Designing a minibinder against primosomal replication protein N

Our target was primosomal replication protein N from Alcaligenaceae. The site comprised strand residues and a short loop, offering aromatic, aliphatic and positively charged side chains as well as exposed backbone. Every structure and binding effect here was inferred by computation, and none was observed experimentally.

Target sequence: MNRVQLRLLLSEVQPLRYTPAGLSVLDLVLRHQSEVIEAAHPRQLDFELEARAIGEVAEALSRLELGSFIEVEGFLNSTRKDSRRLILHIQRFTVVASNSIIV

Starting binder, 67 residues: GMSSREKLLEYLRKKVEYYREDEDYVLSAGEYAEFIRKMREVIKREFPEEADKIKNGEDLYEFVESQ

In silico complex, binder last:
Amino acid sequence: MNRVQLRLLLSEVQPLRYTPAGLSVLDLVLRHQSEVIEAAHPRQLDFELEARAIGEVAEALSRLELGSFIEVEGFLNSTRKDSRRLILHIQRFTVVASNSIIV
Amino acid sequence: GMSSREKLLEYLRKKVEYYREDEDYVLSAGEYAEFIRKMREVIKREFPEEADKIKNGEDLYEFVESQ
Repeated sequence: MNRVQLRLLLSEVQPLRYTPAGLSVLDLVLRHQSEVIEAAHPRQLDFELEARAIGEVAEALSRLELGSFIEVEGFLNSTRKDSRRLILHIQRFTVVASNSIIV
Repeated sequence: GMSSREKLLEYLRKKVEYYREDEDYVLSAGEYAEFIRKMREVIKREFPEEADKIKNGEDLYEFVESQ
């Protein structure tokens, strides 16, 4: 099982690229901010995540404004063989209507 | 021997298979356009009418697979 679900801010988006078959590829940087409880203690989370989308998902993401708040589902993989650097592969997303800026 | 058409199709099938297997092989918009232009030129030598129908990578792959 390799399934990731996160709420993220669209921080950086590269220009669309293409496979030789014409499949759209989008590379992005996303930011996550939240609070969780770990071992009975609150913990603030704030990090950036490299991501990639392909096909229709890539095209749809490329049309979003920076700072858009999205909920994504996908999987993690390394950036290349033997790398500890991870990238999120986005399989689907929805735009979150309100910014959970309440905090 | 193989005919010049058969040699071209074998070359194209190997190219298509190689690119399909290499998920990290991505092109900028300019590089992609040049790739399609070059492939159309190569195909036009043996399949001039079919080459005119190839506008993008999807058309290219469909052509190769349909042969």

On the target, the site ran from Leu16 to Leu23, with Pro20 and Ala21 in the loop, and included Val25, Arg52, Ile54 and His89. In the starting binder's own loop, Asp24 formed a salt bridge with target Arg52, Tyr25 and Val26 made packing contacts, and Leu27 paired its backbone with target Tyr18. From the helices, Tyr32, Phe35, Glu58 and Tyr61 met target Tyr18 and Pro20 through Gly22. Each mutant was made from, and compared with, the best binder so far, the working design. Substitutions always refer to the binder.

1. Tyr19Phe+Glu58Tyr was a predicted loss for binding. Tyr19, in helix 1, had made no steady contact, while Glu58, in helix 4, had shared a backbone hydrogen bond with target Ala21. The mutant could not be placed reliably, so neither substitution could be singled out.

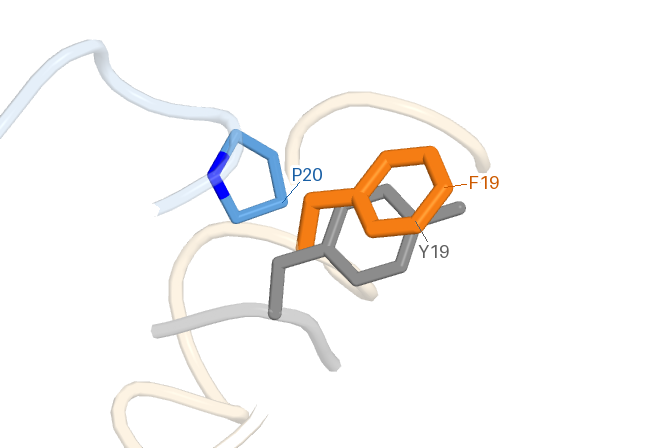
Tyr19Phe near target Pro20, with the old side chain gray, the new one orange and target residues blue. Throughout, dashed lines are the polar contacts of just the one model drawn; a bond that most other predictions lack is treated as absent in the text.

2. Per the model, Arg20Ala probably boosted affinity. This loop arginine had held no steady contact, whereas alanine packed on target Thr19. Binder Glu23 also gained salt bridges to target Arg17 and Arg52, despite nearing the like-charged target Asp27. Removing a long, positive side chain may have let the loop settle against this arginine-bearing surface. This became the working design.

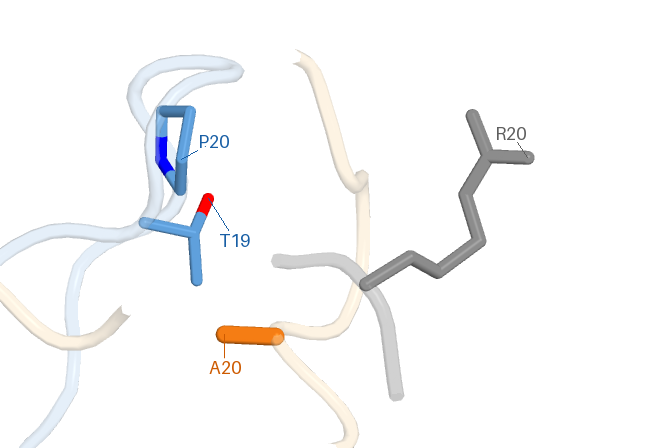
Arg20Ala beside target Thr19 and Pro20, with the old binder laid onto the new pose.

3. Val26Asn+Leu27Phe+Ala29Glu weakened predicted binding. Asn26 traded valine's packing on target Arg17 and Val25 for a backbone hydrogen bond to that arginine. Phe27 added packing on target Thr19 and Pro20, and Glu29 only grazed the surface. Binder Glu23 lost its bridge to target Arg17, and binder Tyr25 left target Pro20; these losses perhaps outweighed the additions.

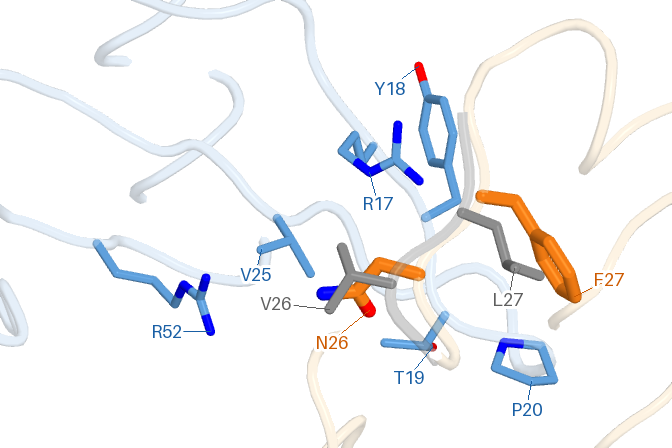
Val26Asn+Leu27Phe with target Arg17 through Pro20, Val25 and Arg52.

4. With Val26Pro+Phe35Ser in place, the binder was predicted to underperform the working design by a wide margin. No dependable pose emerged. Proline constrains the backbone and lacks an amide hydrogen, while serine cannot replace the ring that had covered target Pro20 from helix 2. Either could have been costly.

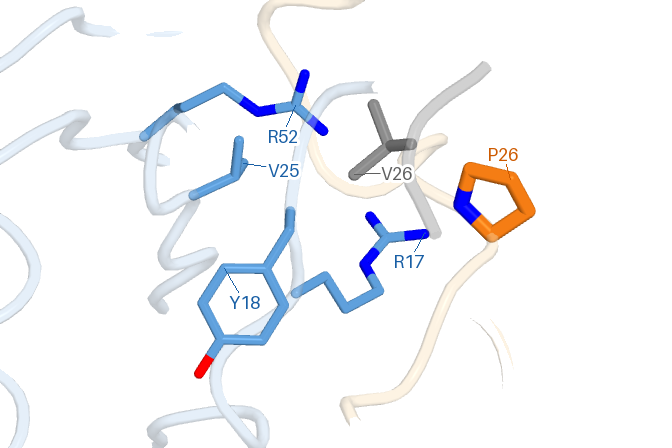
Val26Pro laid onto the earlier pose, near target Arg17, Tyr18, Val25 and Arg52.

5. Phe35Val+Glu58Trp, modelled against the target, showed a large loss in affinity. Its placement was again uncertain. This was a second mutant to remove Phe35, hinting that target Pro20 favored a broad ring there, although the bulky tryptophan near target Ala21 was an equally possible cause.

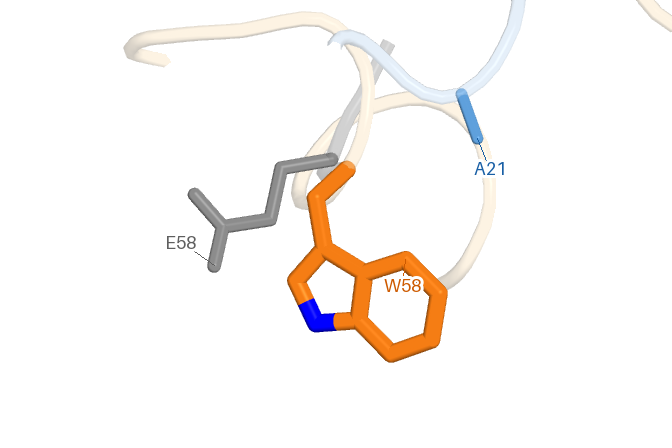
Glu58Trp next to target Ala21.

6. Tyr61Leu was a computed loss for binding. Tyrosine in helix 4 had packed on target Ala21, and leucine made no lasting contact, presumably for lack of reach. Contacts shifted elsewhere too: binder Tyr18 let go of target Thr19 and Leu23, and binder Tyr19 exchanged target Ile54 for Pro20.

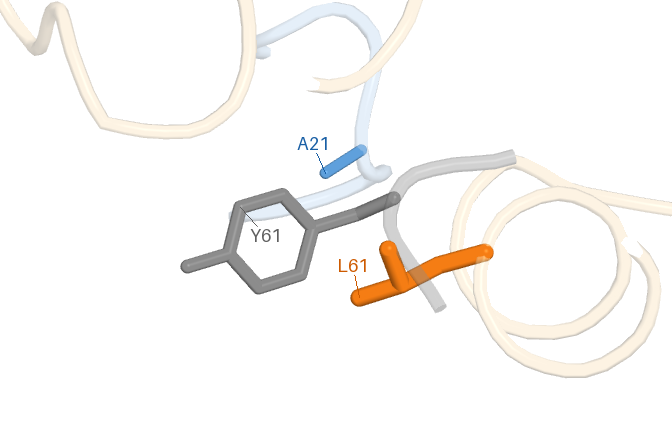
Tyr61Leu facing target Ala21.

7. Per the model, Leu27Met probably did not alter affinity. Methionine preserved the backbone pairing with target Tyr18 and added packing on target Pro20, but that extra contact brought no clear benefit. The working design kept leucine.

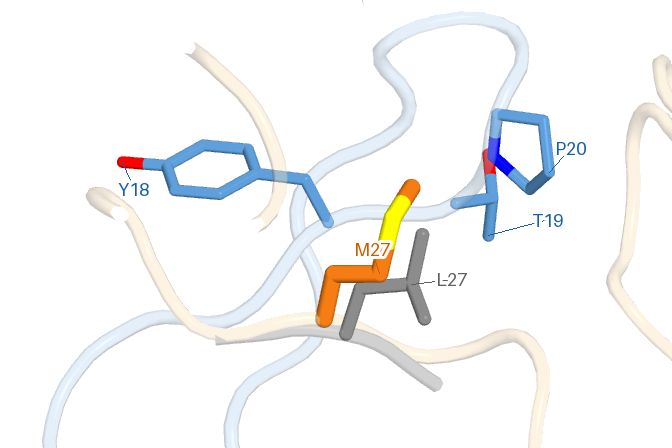
Leu27Met alongside target Tyr18, Thr19 and Pro20.

8. Ala20Ser+Glu23Val+Ala29Leu weakened modelled binding. Ser20 lost alanine's packing on target Thr19. Val23 made a backbone hydrogen bond to target Arg52 but, being uncharged, gave up both salt bridges. Leu29 packed on target Tyr18, while binder Tyr18 and Tyr19 shed contacts. The missing charge was a plausible cause, though it was not tested alone.

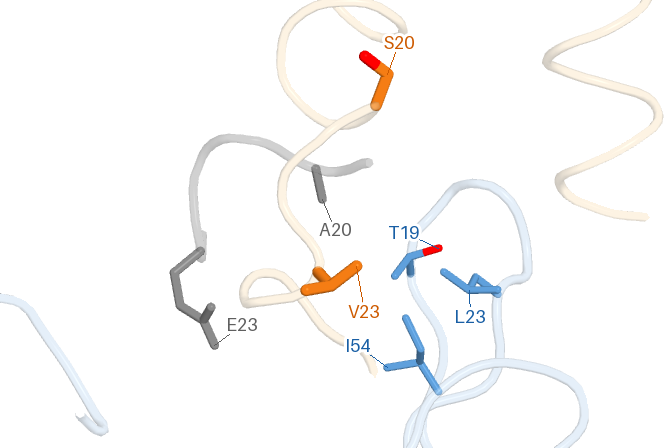
Glu23Val+Ala20Ser with target Thr19, Leu23 and Ile54, the old binder laid onto the new pose.

9. With Lys15Tyr+Gly57Trp in place, the binder fell far below the working design in predicted binding. Both original residues had just brushed target Pro20, and Gly57 had also skirted target Ala21 and Gly22. No trustworthy pose was found; there may have been too little room for large rings around the target's loop.

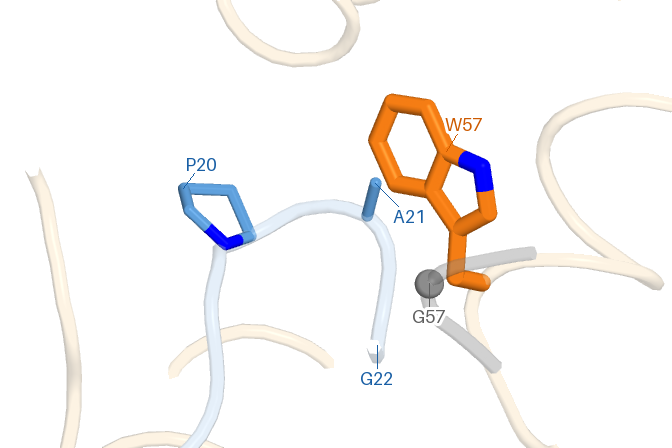
Gly57Trp by target Pro20, Ala21 and Gly22.

10. Val16Tyr lost affinity in the calculation. Valine in helix 1 had hardly reached target Pro20, whereas tyrosine hydrogen-bonded to its backbone and packed on both it and target Ala21. However, binder Tyr18 and Tyr19 came away from target Leu23, and the former lost its hydrogen bond to target Thr19. The new contacts apparently came at the neighbors' expense.

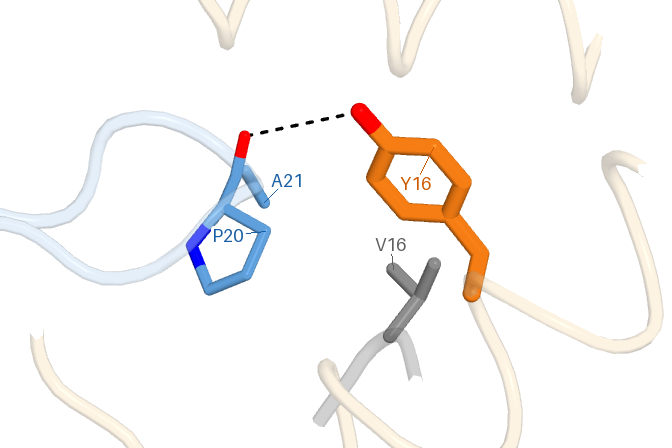
Val16Tyr against target Pro20 and Ala21.

11. Ala29Glu was predicted to be binding-neutral. In helix 2, glutamate turned a glancing contact with target Tyr18 into packing, without clear reward, and it was not retained. This suggested that the loss in mutant 3 owed more to the two loop substitutions.

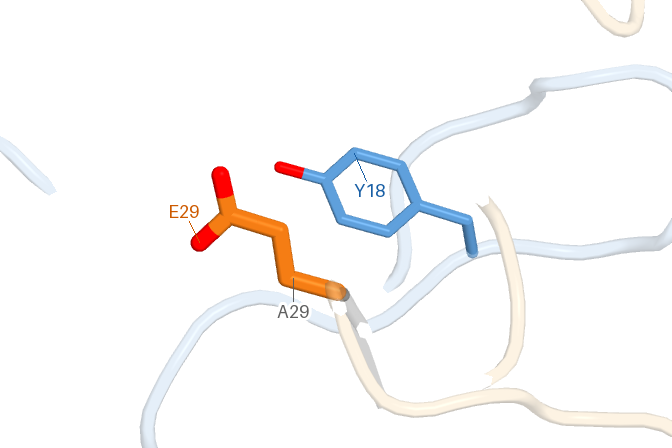
Ala29Glu beside target Tyr18.

12. Per the model, Glu23Gln+Tyr32Glu+Tyr61Lys probably lowered affinity sharply. It removed the charge that had paired with target Arg17 and Arg52, the ring on target Tyr18 and Gly22, and the ring on target Ala21. With no reliable pose, their separate costs remained unknown.

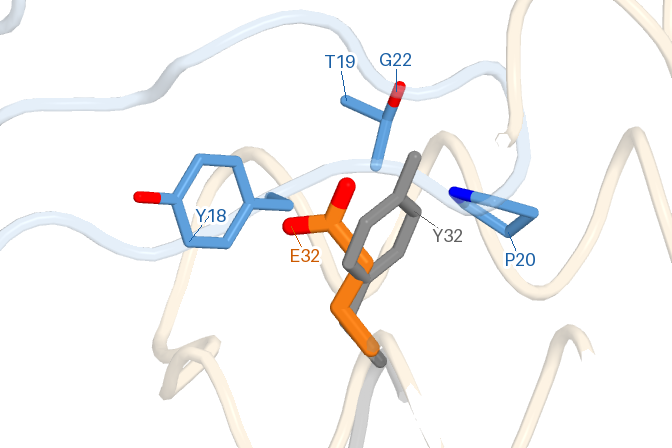
Tyr32Glu laid onto the earlier pose, near target Tyr18, Thr19, Pro20 and Gly22.

13. Tyr18Val+Glu58Tyr weakened predicted binding. Binder Tyr18 had made a backbone hydrogen bond to target Thr19 and packed on target Ala21 and Leu23; valine merely skimmed that alanine. Tyr58 retained the backbone bond to target Ala21. Binder Ala20 also left target Thr19, and binder Glu23 left target Arg17, suggesting a loosened loop.

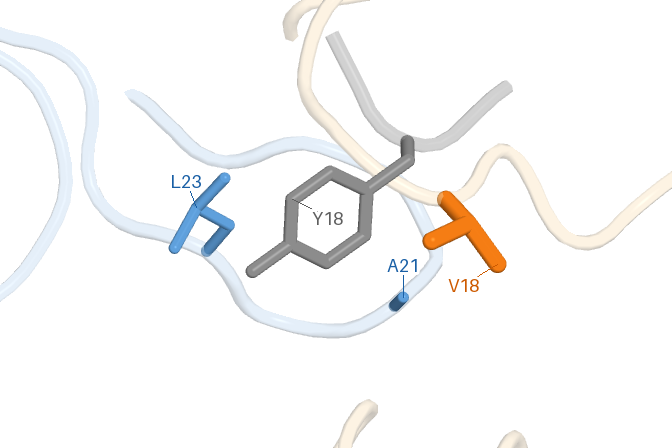
Tyr18Val with target Ala21 and Leu23.

14. With Glu21Phe+Val26Ala in place, the binder was predicted to outperform the working design. Glu21 had made no steady contact, but phenylalanine packed on nonpolar target Ala21 and Leu23, as binder Tyr18 and Tyr19 withdrew from that leucine. Ala26 made a backbone hydrogen bond to target Arg17 and packed on target Arg17, Tyr18, Thr19 and Val25, perhaps because its small size allowed a closer approach. Binder Ala20 gained backbone bonds to target Thr19 and Ala21. Both substitutions were carried forward, their shares of the gain unresolved.

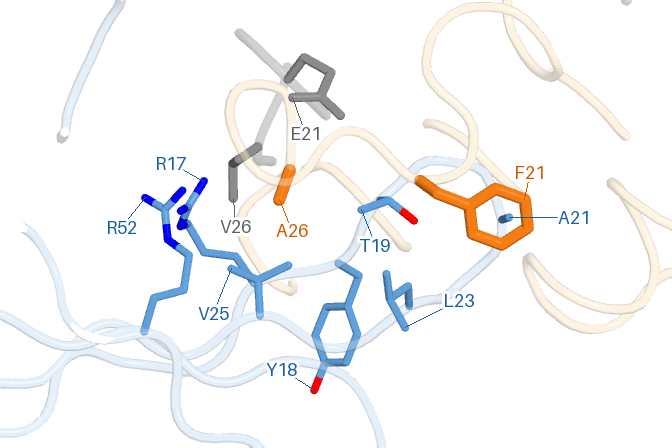
Val26Ala+Glu21Phe among target Arg17, Tyr18, Thr19, Ala21, Leu23, Val25 and Arg52.

15. Val16Leu+Ser28Trp+Ala29Ile showed a large drop in computed affinity. All three positions had been at the fringe of the interface, and the binder now adopted a different pose. Trp28 packed on target Thr19 and Ile54, Leu16 grazed target Arg17, and Ile29 had no steady partner. The added bulk may have been incompatible with the earlier fit.

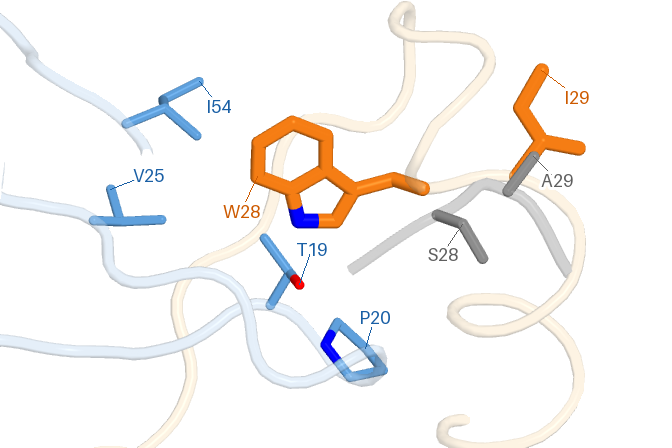
Ser28Trp+Ala29Ile with target Thr19, Pro20, Val25 and Ile54, the old binder laid onto the new pose.

16. Tyr18Lys+Leu27Met+Glu58Lys was a predicted gain for binding. Binder position 18, by now disengaged, stayed that way, and Lys58 kept the backbone bond to target Ala21. Met27 again added packing on target Pro20, while binder Tyr19 lost its own contact there. Since methionine alone had been neutral in an earlier background, the contacts did not explain the gain. All three joined the working design.

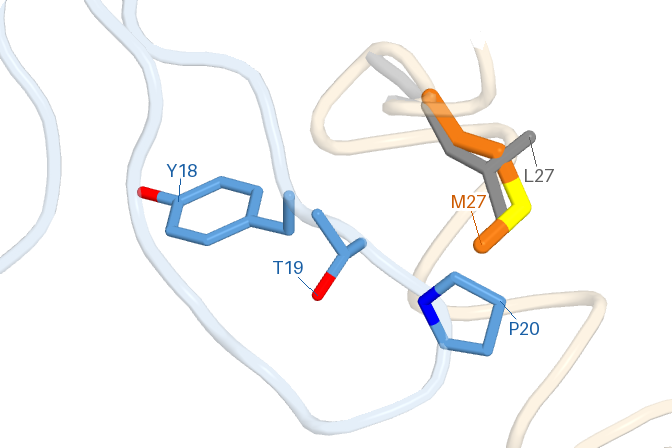
Leu27Met next to target Tyr18, Thr19 and Pro20.

17. Per the model, Met27Phe+Tyr32Phe probably lowered affinity. Phe27 kept methionine's contacts, and Phe32 still packed on target Tyr18 and Gly22 while adding target Pro20. The contacts offered no clear reason; a stiffer side chain at 27 or the missing hydroxyl at 32 might have mattered.

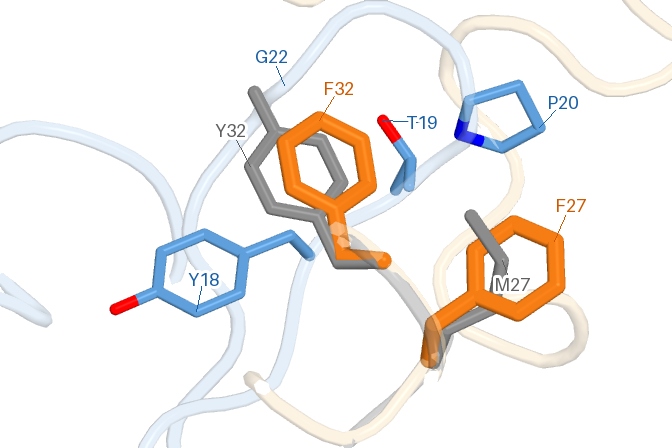
Tyr32Phe+Met27Phe around target Tyr18, Thr19, Pro20 and Gly22.

The best design overall was mutant 16, carrying Tyr18Lys+Arg20Ala+Glu21Phe+Val26Ala+Leu27Met+Glu58Lys. Its predicted binding was far better than that of the start, and its interface was modelled with confidence.

Final sequence: GMSSREKLLEYLRKKVEKYAFDEDYAMSAGEYAEFIRKMREVIKREFPEEADKIKNGKDLYEFVESQ

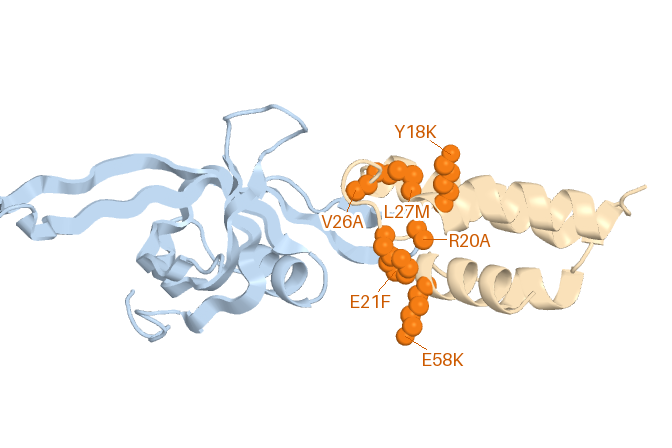
The final complex, with the target pale blue, the binder pale orange and side chains that differ from the start as orange spheres.

So what did this target want? The predictions favored a binder loop lying close against it, with alanines at 20 and 26 making backbone hydrogen bonds, Phe21 covering target Ala21 and Leu23, and acidic Glu23 and Asp24 meeting target Arg52. Binder positions 27 and 58 paired their backbones with target Tyr18 and Ala21; leucine or methionine suited the first, and glutamate or lysine the second. Aromatic Tyr32, Phe35 and Tyr61 surrounded the target's loop, with Tyr61 the only one tested alone.

The predictions disfavored replacing those rings, removing the charge at binder position 23, placing rings at 27 or 58, and adding bulk at 15, 16, 28 or 57, though most of that evidence came from combined substitutions. Extra contacts alone were a poor guide: the favored designs added them while keeping the backbone pairing, a salt bridge to target Arg52 and the aromatic packing.